# Designing a minibinder against a Phaeocystidibacter marisrubri autotransporter domain

The target is an autotransporter outer membrane beta-barrel domain-containing protein from Phaeocystidibacter marisrubri.

Target sequence: MNLKTLIGIVLSIFSFTMTAQRADHRIAVGAEYEFVPTNQILSFEDSDAGNAFDEEYSLNRVSAHFYYSKGKSPWLFMASLGYSFGRTNVSRTYQSPVGFSELKGVQSSTTFDVQIGAGYDIALSRFHFTPKLAMRYYAYAENAFDGELDERGQTSPASSSITSSSNLAMVVGSRFAVDFLQKYRKPVASVFVEPGYLMGLNDYGKDGAGHSWYASAGLLFHL

Starting binder: KKKKKKYIKKMIKALEELEKAFKKKDFKKAKKPIKKAIKYAKYIREGESREKYAQVLALIFQIETMVYGPKTRHFMQHGFFEKYIKELIKVLKQ

Backbone model:
């Protein structure tokens, strides 16, 4: 039995159990778009290249969320699966024996993550403020370049793709939600925005270098 | 006609120095080795196919973006850095 089959079995059992015990449980599912402003301004100090280029780079995450709380508890359990992507055009000049060479192309990043966490729902009528704390595990990451090297009008393809895994991050966020659709005084659908802070927990983050703010928005559907 | 083999060895030595800097998480010490690698790459151009040289520069560029870029943008990519160095060394030895 492979891992995908085991995960599918566990999720199926979990879903069935929750359906059978809905009388005292509040469940929501949602979709979220998250923006991480990772704009990168590169100044290459290589005097042989003679150039500095600005490179804009941001990551975009789309995710599916599951939320659970028991009864009237303000505590929310949170879990999500996320897919992130970033893409930017790049250009870099290198000195060569025939003058200069220009490397041009598209740099891209793709990740898949699993996130779990908890929040505390402070509600005022249909408005909700939910500070949260979560751990995000990047189970898959791919970094790729697809482009060409131009030497005096002659081009050669240049590409690379490298995959990796096992990055862990902490998420500290504050969700602001509005229940814009209710039925029988119970929420049915909500819209939210969530500013927050993403903190890498691997060795590369020890000097505070693995941090970024984020902003996200999404929809919740209360079952 | 340069001694291509000499400069490939110098590039590999610089890349090994770069790898040591990253294992110690000292990105400031990474700037000098990558500059050396770029400098030496010029001298191997005539001995390599255009396709191989293009691949070498593409890998160097990836390493440059991780050395000079804001570290907050690279925290999700920390597992790649040593892999890019090892891939570049592999390509240079081909």
């Amino acid at each position: 039995m492979n891992l995908k089959t085991l995960i599918g079995i566990v999720l199926s059992i979990f879903s069935f159990t929750m359906t059978a015990q809905r009388a005292d449980h509040r469940i929501a599912v949602g979709a979220e778009y998250e923006f991480v402003p990772t704009n990168q301004i590169l100044s290459f100090e290589d005097s042989d290249a003679g150039n500095a280029f600005d490179e804009e780079y941001s990551l975009n995450r789309v995710s599916a969320h599951f939320y659970y709380s028991k009864g009237k508890s303000p505590w929310l359990f949170m879990a999500s699966l996320g897919y992130s992507f970033g893409r930017t055009n790049v250009s870099r000049t290198y000195q060569s024996p025939v003058g200069f060479s220009e490397l041009k192309g598209v740099q891209s990043s793709t990740t898949f993550d699993v996130q779990i966490g908890a929040g505390y729902d402070i509600a005022l009528s249909r408005f909700h403020f939910t500070p949260k704390l979560a751990m995000r595990y990047y189970a898959y990451a791919e970094n790729a370049f697809d482009g060409e090297l131009d030497e005096r009008g002659q081009t050669s393809p240049a590409s690379s793709s490298i995959t990796s895994s096992s990055n862990l991050a902490m998420v500290v966020g504050s969700r602001f939600a509005v229940d814009f659709l209710q039925k029988y005084r119970k929420p049915v659908a909500s819209v939210f925005v969530e500013p927050g802070y993403l903190m890498g927990l691997n060795d590369y983050g020890k000097d505070g270098a693995g941090h970024s703010w984020y902003a996200s928005a999404g929809l919740l559907f209360h079952l | 006609k340069k001694k291509k083999k000499k400069y490939i060895k110098k590039m590999i030595k610089a890349l090994e120095e770069l790898e040591k800097a990253f294992k110690k998480k000292d990105f400031k010490k990474a700037k000098k080795p990558i500059k050396k690698a770029i400098k030496y790459a010029k001298y191997i151009r005539e001995g390599e196919s255009r396709e191989k040289y293009a691949q070498v520069l593409a890998l160097i560029f990836q390493i440059e973006t991780m050395v000079y870029g804001p570290k907050t943008r690279h925290f999700m990519q920390h597992g790649f850095f040593e892999k890019y160095i090892k891939e570049l060394i592999k390509v240079l030895k081909q």

All structures and binding outcomes here are computed predictions, not measurements.

## Round 1: R45Y, R73L, F75N

Binder R45 touches target P97 and forms a salt bridge with target E151. Binder R73 has no steady partner, and F75 rests on target L198, G200 and G210. True or false: relative to the starting baseline, these replacements are predicted to favor binding.

Result: False; predicted binding is about the same, and the baseline stays. Binder Y45 and N75 hold no steady contacts, while L73 reaches target L198, G210 and H211. The leucine may compensate by covering part of the patch the phenylalanine vacates.

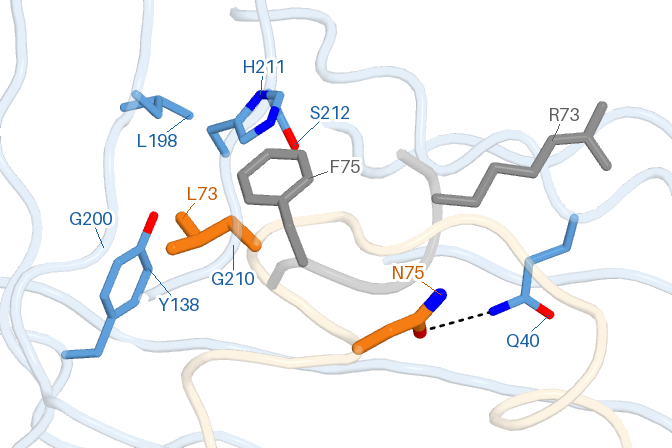
R73L and F75N near target L198, G200 and G210, with the old binder overlaid on the new pose (old side chains gray, new orange, target blue). Here and below, any dashes link polar atoms that lie close in one sampled model; the description keeps to bonds found in a majority of the models.

## Round 2: Y53K, L57I, R73Y

Binder Y53 and L57 lie against target L149, with L57 also touching target Y94; binder R73 is unengaged. Are these replacements tolerated without loss of predicted affinity?

Result: No, predicted affinity falls. Binder I57 keeps the same partners and Y73 finds none. Binder K53 pairs with target E151, but binder R45 and R50 lose their salt bridges to it, so the lysine may merely displace existing partners.

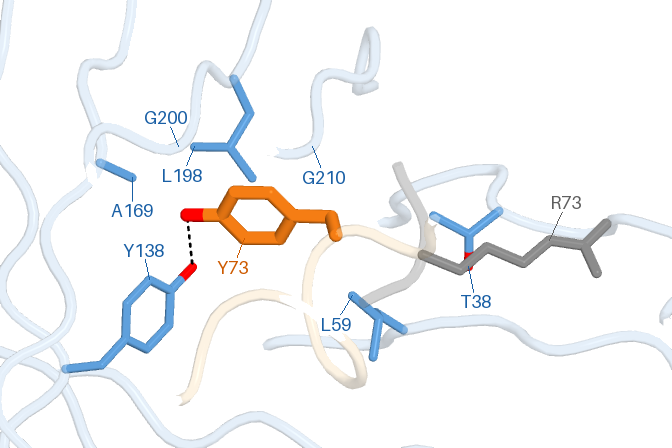
R73Y with target T38, L59 and L198.

## Round 3: L59N, T65R, H74Y

Binder L59 grazes target S160, T65 touches target L42, and H74 has no steady contact. Do these replacements strengthen predicted binding?

Result: Yes, modelled binding strengthens, and this becomes the baseline. In a shifted pose, binder N59 hydrogen-bonds to target S160. Binder R65 lies along target F53 and V90 and bonds to target Q107. Binder Y74 nestles against target L59, S109, T111 and N143, bonding to the target E142 backbone. All three plausibly suit these partly polar strands, though their contributions cannot be separated.

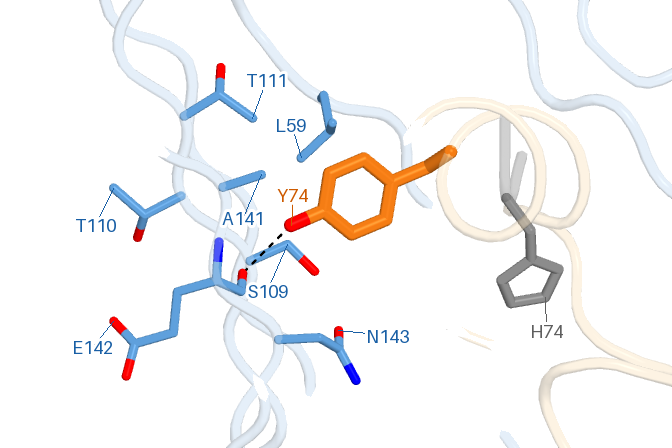
H74Y among target L59, S109, T111, E142 and N143.

## Round 4: L57M, R73Y, F81Q

Binder L57 touches target Y94 and L149, R73 now meets target N39 and G210 through S212, and F81 has no steady partner. Do these replacements improve predicted recognition?

Result: No, predicted recognition worsens. The pose moves, binder M57 loses target L149, Y73 switches to target T38 and L59, and Q81 stays unengaged. Reduced hydrophobic packing at binder position 57 may contribute.

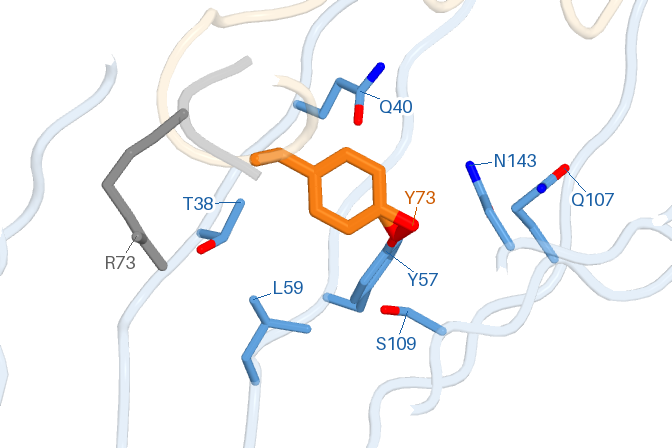
R73Y near target T38, Y57 and L59.

## Round 5: Q55N, F80W, E82P

Binder Q55 bonds to the target S159 backbone, and E82 touches target Y204. Binder F80 sits across target A141 through N143 and I162 through S164. True or false: these replacements are expected to favor binding.

Result: False; they are expected to disfavor it. Binder N55 keeps its bond, but in the shifted pose W80 retains only target S164 and P82 has no steady contact. Tryptophan may be too bulky here, and proline can disrupt a helix.

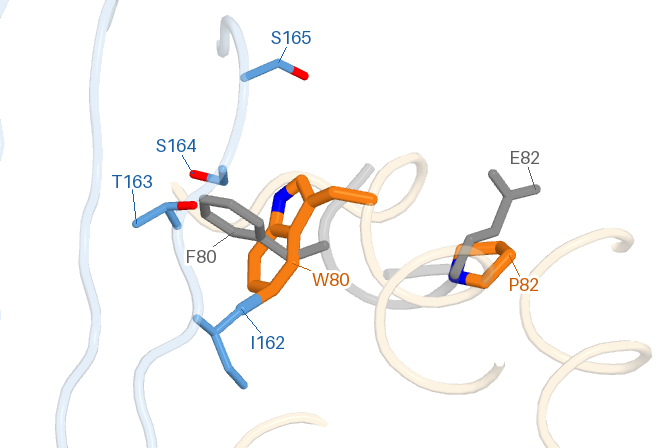
F80W and E82P near target I162 through S165, with the old binder overlaid on the new pose.

## Round 6: R50E, A54Q, F80M

Binder R50 pairs with target E151 and contacts target Q154 and S156. Binder A54 touches target L149 and A158, while F80 spans the target strands around N143 and I162. Is predicted affinity preserved?

Result: No, predicted affinity drops sharply, and no reliable complex emerges. Without contacts to inspect, the causes are conjecture: binder E50 could repel target E151, Q54 could crowd its site, and M80 lacks a flat ring.

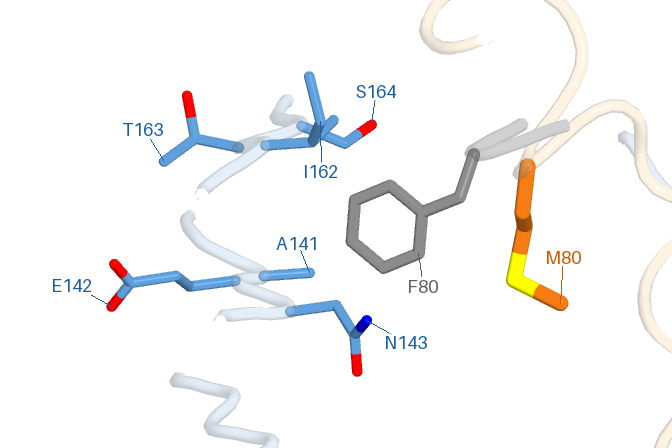
F80M beside target A141, N143 and I162, with the variant overlaid on the baseline pose.

## Round 7: K42E, R50L, F75A

Binder K42 contacts target Y94, R50 forms its salt bridge with target E151, and F75 now touches target N143. Do these replacements strengthen modelled binding?

Result: Yes, modelled binding strengthens, and all three enter the baseline. Binder E42 lies against target Y94 and Q95, bonding to the latter's backbone. Binder L50 covers target E151, Q154 and S156, while A75 has no steady contact. Packing apparently suffices at binder position 50, and the ring at 75 seems dispensable, but no replacement earns the credit alone.

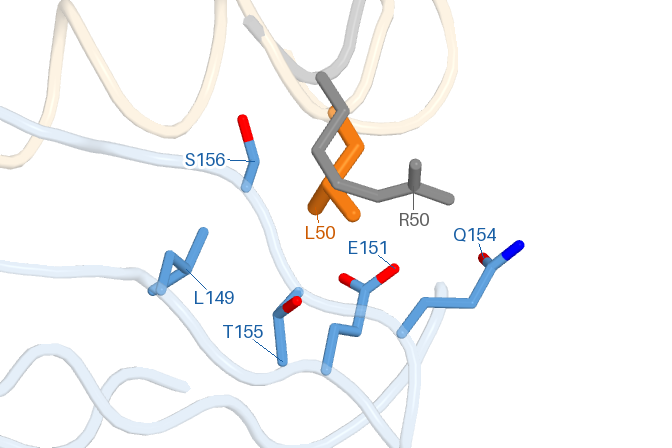
R50L against target E151, Q154 and S156.

## Round 8: K71P, Y74E, H78A

Binder K71 touches target Y57 and bonds to target S109 and N143. Binder Y74 sits by target L59 and T111. Binder H78 meets target T111, Y138 and A141 and bonds to target S164 and N167. Does predicted recognition improve with these replacements?

Result: No, predicted recognition worsens. The pose shifts, and all three new residues only brush the target. Removing two rings and a hydrogen-bond donor probably loosens this part of the interface.

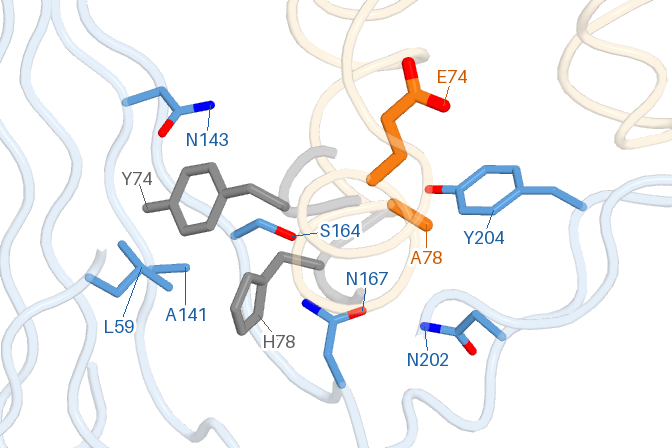
Y74E and H78A near target L59, N143, N167 and Y204.

## Round 9: M66I, K71P, H78A

Binder M66 rests on target N143, K71 bonds to target S109 and N143, and H78 bonds to target S164 and N167. True or false: these replacements are predicted to favor binding.

Result: False; predicted binding suffers. Binder I66 loses steady contact, P71 skims target G210, and A78 touches target Y204 instead. With binder Y74 retained this time, suspicion falls on the shared K71P and H78A, although M66I may contribute.

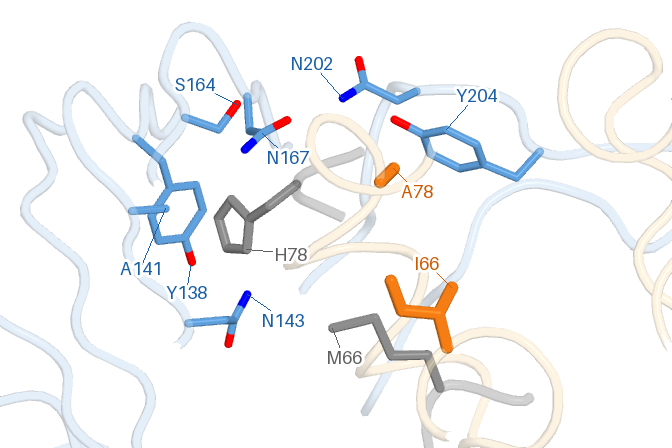
H78A and M66I near target N143, N167 and Y204.

## Round 10: E64D, Y74F, F80V

Binder E64 touches target F53 and pairs with target R92. Binder Y74 bonds to the backbone of target T110 and E142, and F80 spreads between target A141 and S164. Are these replacements tolerated without loss of computed affinity?

Result: No, computed affinity declines, and the pose moves. Binder D64 keeps the salt bridge but loses target F53, and V80 retains only target I162 and S164. Binder F74 relocates to target V36, L198 and G210, suggesting that the tyrosine hydroxyl helps position the ring.

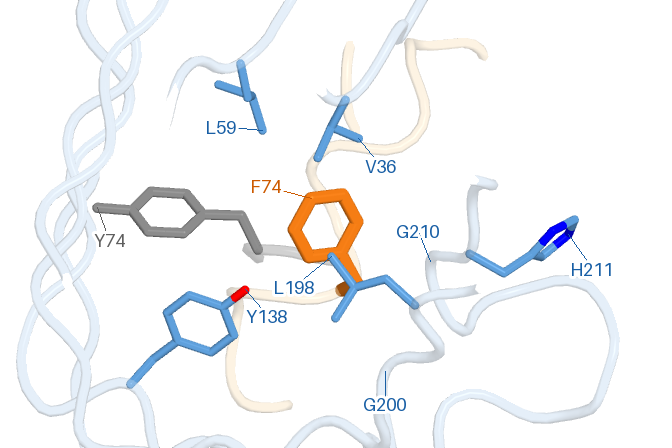
Y74F near target V36, L198 and G210, with the old binder overlaid on the new pose.

## Round 11: E51Y, E64D, K83S

Binder E51 grazes target S156, and E64 engages target F53 and R92. Binder K83 lies on target I162 and bonds to the target T163 backbone. Do these replacements strengthen predicted binding?

Result: No, predicted binding is far weaker, with no dependable pose. The shorter binder D64 and S83 may lack reach, but the previous round yields a complex with D64, so it seems unlikely to be the whole explanation.

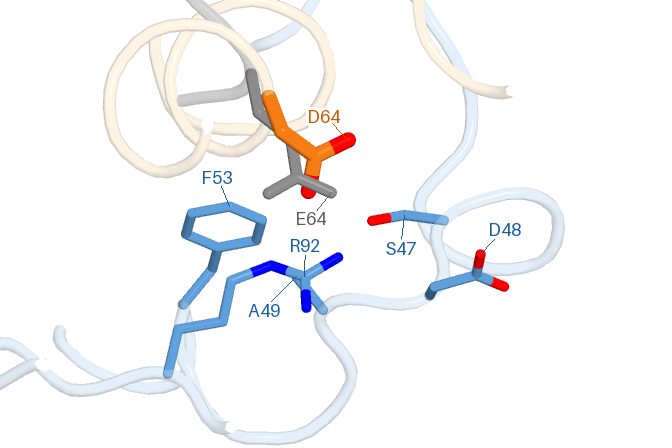
E64D near target F53 and R92, with the variant overlaid on the baseline pose.

## Round 12: A54M, Y68D, G79I

Binder A54 touches target L149, Y68 lies against target L42, F44, D46 and S47, and G79 brushes target N202 and Y204. Do these replacements confer better modelled recognition?

Result: No, modelled recognition is much worse, and the binder's placement is uncertain. Binder D68 would bring negative charge near target D46, while M54 and I79 add bulk where small residues sit. Any of these could be responsible.

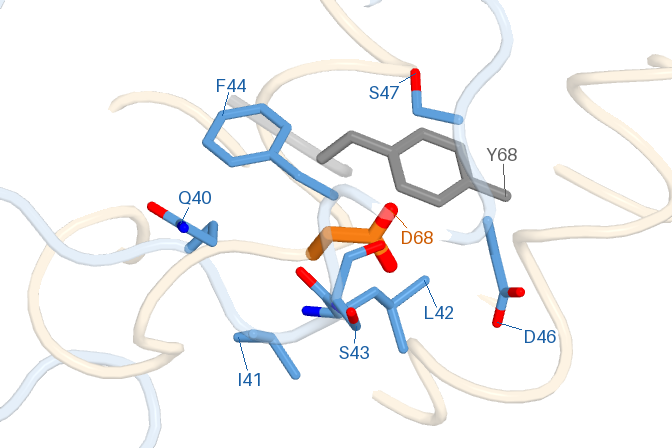
Y68D near target L42, F44 and D46, with the variant overlaid on the baseline pose.

## Round 13: E46V, E64T, Y84W

Binder E46 touches target P97, and E64 pairs with target R92. Binder Y84 hydrogen-bonds to target N143 and rests on target I162. True or false: these replacements are expected to favor binding.

Result: False; expected binding is far poorer, and no convincing complex forms. Binder T64 cannot make the salt bridge, and W84 lacks the tyrosine hydroxyl. Both are plausible causes, though V46 cannot be excluded.

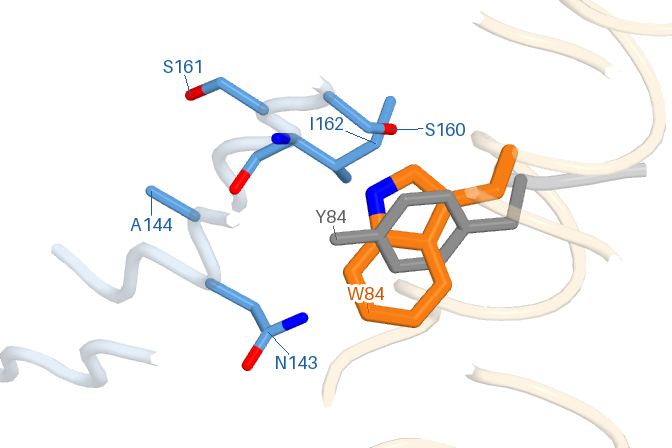
Y84W beside target N143 and I162, with the variant overlaid on the baseline pose.

## Round 14: K25E, Q62R, Y68A

Binder K25 contacts target D203, Y204 and D207, close to the like-charged target K206. Binder Q62 bonds to target Q107 and N143, and Y68 covers target L42, F44, D46 and S47. Is predicted affinity preserved?

Result: No, predicted affinity decreases. Binder E25 bonds to the target D207 backbone but sits near that residue's negative charge. Binder R62 keeps target N143, trading target Q107 for S160 and F145. Binder A68 only skims target L42, so lost aromatic packing is a likely cost.

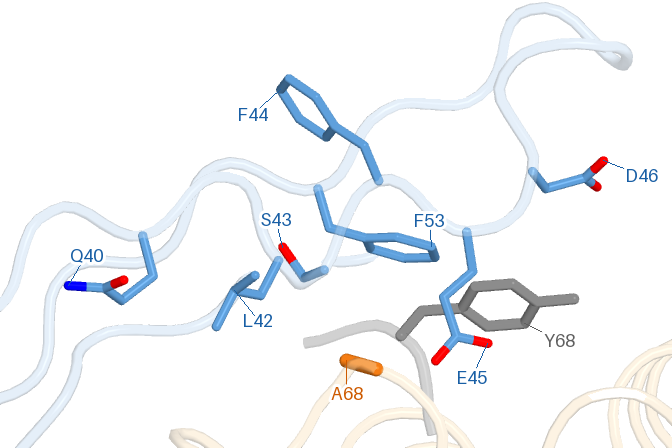
Y68A near target L42, F44 and D46.

## Round 15: E42V, V67L, E82Y

Binder E42 touches target Y94 and bonds to the target Q95 backbone. Binder V67 touches target L42, and E82 bonds to target Y204. Do these replacements strengthen computed binding?

Result: No, computed binding weakens. In a shifted pose, binder V42 meets target Y94 and S96, while L67 and Y82 lack steady partners. The added hydrophobic surface apparently does not repay the lost hydrogen bonds.

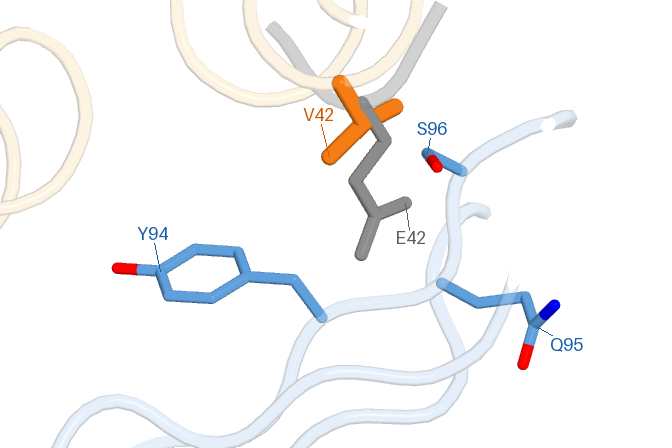
E42V beside target Y94, Q95 and S96.

## Round 16: E42A, E82M, K83Q

Binder E42, E82 and K83 hydrogen-bond to target Q95, Y204 and T163, respectively. Do these replacements improve predicted recognition?

Result: No, predicted recognition worsens, and the pose moves. Binder Q83 preserves the lysine's contacts, but A42 touches only target S96 and M82 has no steady partner. The same two bonds vanish as in the previous round, suggesting that at least one matters.

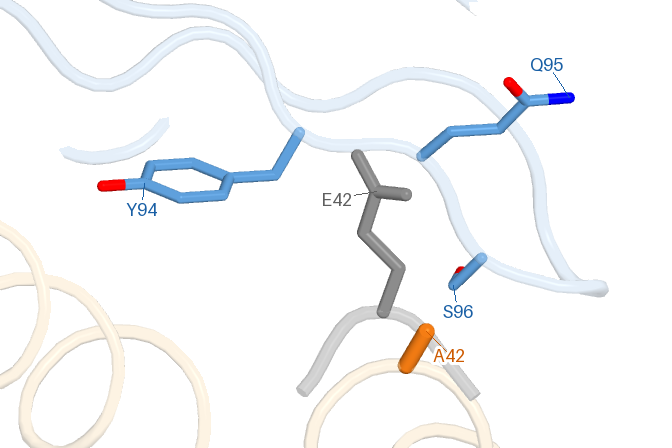
E42A beside target Y94, Q95 and S96.

## Round 17: K25H, F61W, Y74H

Binder K25 contacts target D203, Y204 and D207. Binder F61 sits among target F53, V90, R92 and L103, and Y74 bonds to target T110 and E142. True or false: these replacements are predicted to favor binding.

Result: False; predicted binding is essentially unchanged, and the baseline stays. The pose shifts, with binder H25 touching target D203 and Y204, and H74 touching target L59 and G210. Binder W61 adds target L42, F145 and a bond to target Q107, perhaps offsetting the tyrosine's lost bonds.

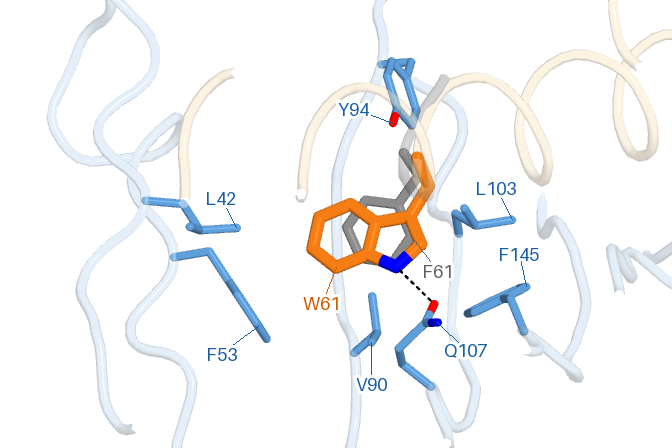
F61W among target F53, V90, L103, Q107 and F145.

## Round 18: N59S, Q62M, H78Y

Binder N59 bonds to target S160, and Q62 to target Q107 and N143. Binder H78 fits against target T111, Y138 and A141 and bonds to target S164 and N167. Are these replacements tolerated without loss of predicted affinity?

Result: No, predicted affinity falls, and the pose shifts. Binder S59 barely reaches target S160, M62 lies on target N143 through F145 without hydrogen bonds, and Y78 keeps only a backbone bond to target N167. These strands seem to need well-placed polar groups.

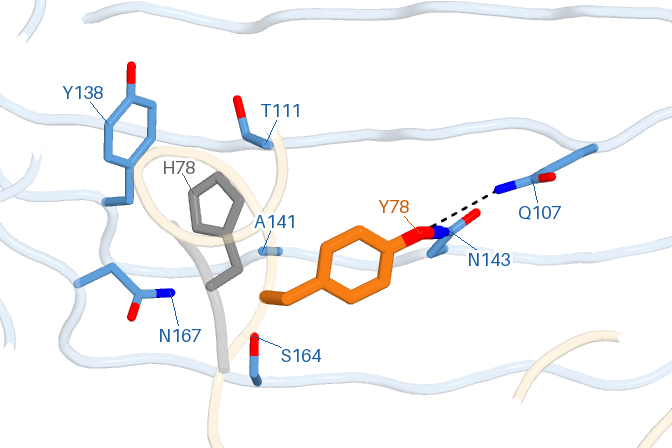
H78Y near target T111, Y138 and N167.

## The final design

The best design comes from round 7 and carries K42E, R50L, L59N, T65R, H74Y and F75A. Its interface is confidently modelled, and its predicted binding is far better than the starting binder's.

Final binder: KKKKKKYIKKMIKALEELEKAFKKKDFKKAKKPIKKAIKYAEYIREGESLEKYAQVLANIFQIERMVYGPKTRYAMQHGFFEKYIKELIKVLKQ

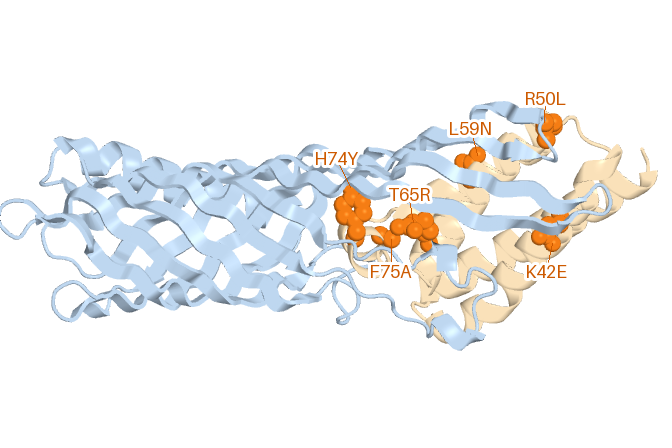
The whole final complex, with the target pale blue, the binder pale orange and side chains that differ from the start as orange spheres.

## What this target wants

Because replacements come in groups, preferences at single positions remain inferences. The predictions favor a hydrophobic center, with binder L57 against target Y94 and L149, and an aromatic at binder position 61 against target F53, V90 and L103. Binder Y68 covers target L42 and F44, while F80 and Y84 rest around target N143 and I162.

They also favor polar side chains with the right reach. Binder N59, Q62, R65, K71, Y74 and H78 bond to the target's strands, many around target Q107 and N143. Glutamates at binder positions 42, 64 and 82 engage target Q95, R92 and Y204. Binder position 50 accepts leucine, and 75 needs no ring.

The predictions argue against sets of replacements that enlarge binder A54, exchange F80, shorten E64, remove the ring of Y68, or strip the hydrogen bonds from K71 and H78. Acidic side chains facing target D46, E151 or D207 also look unfavorable.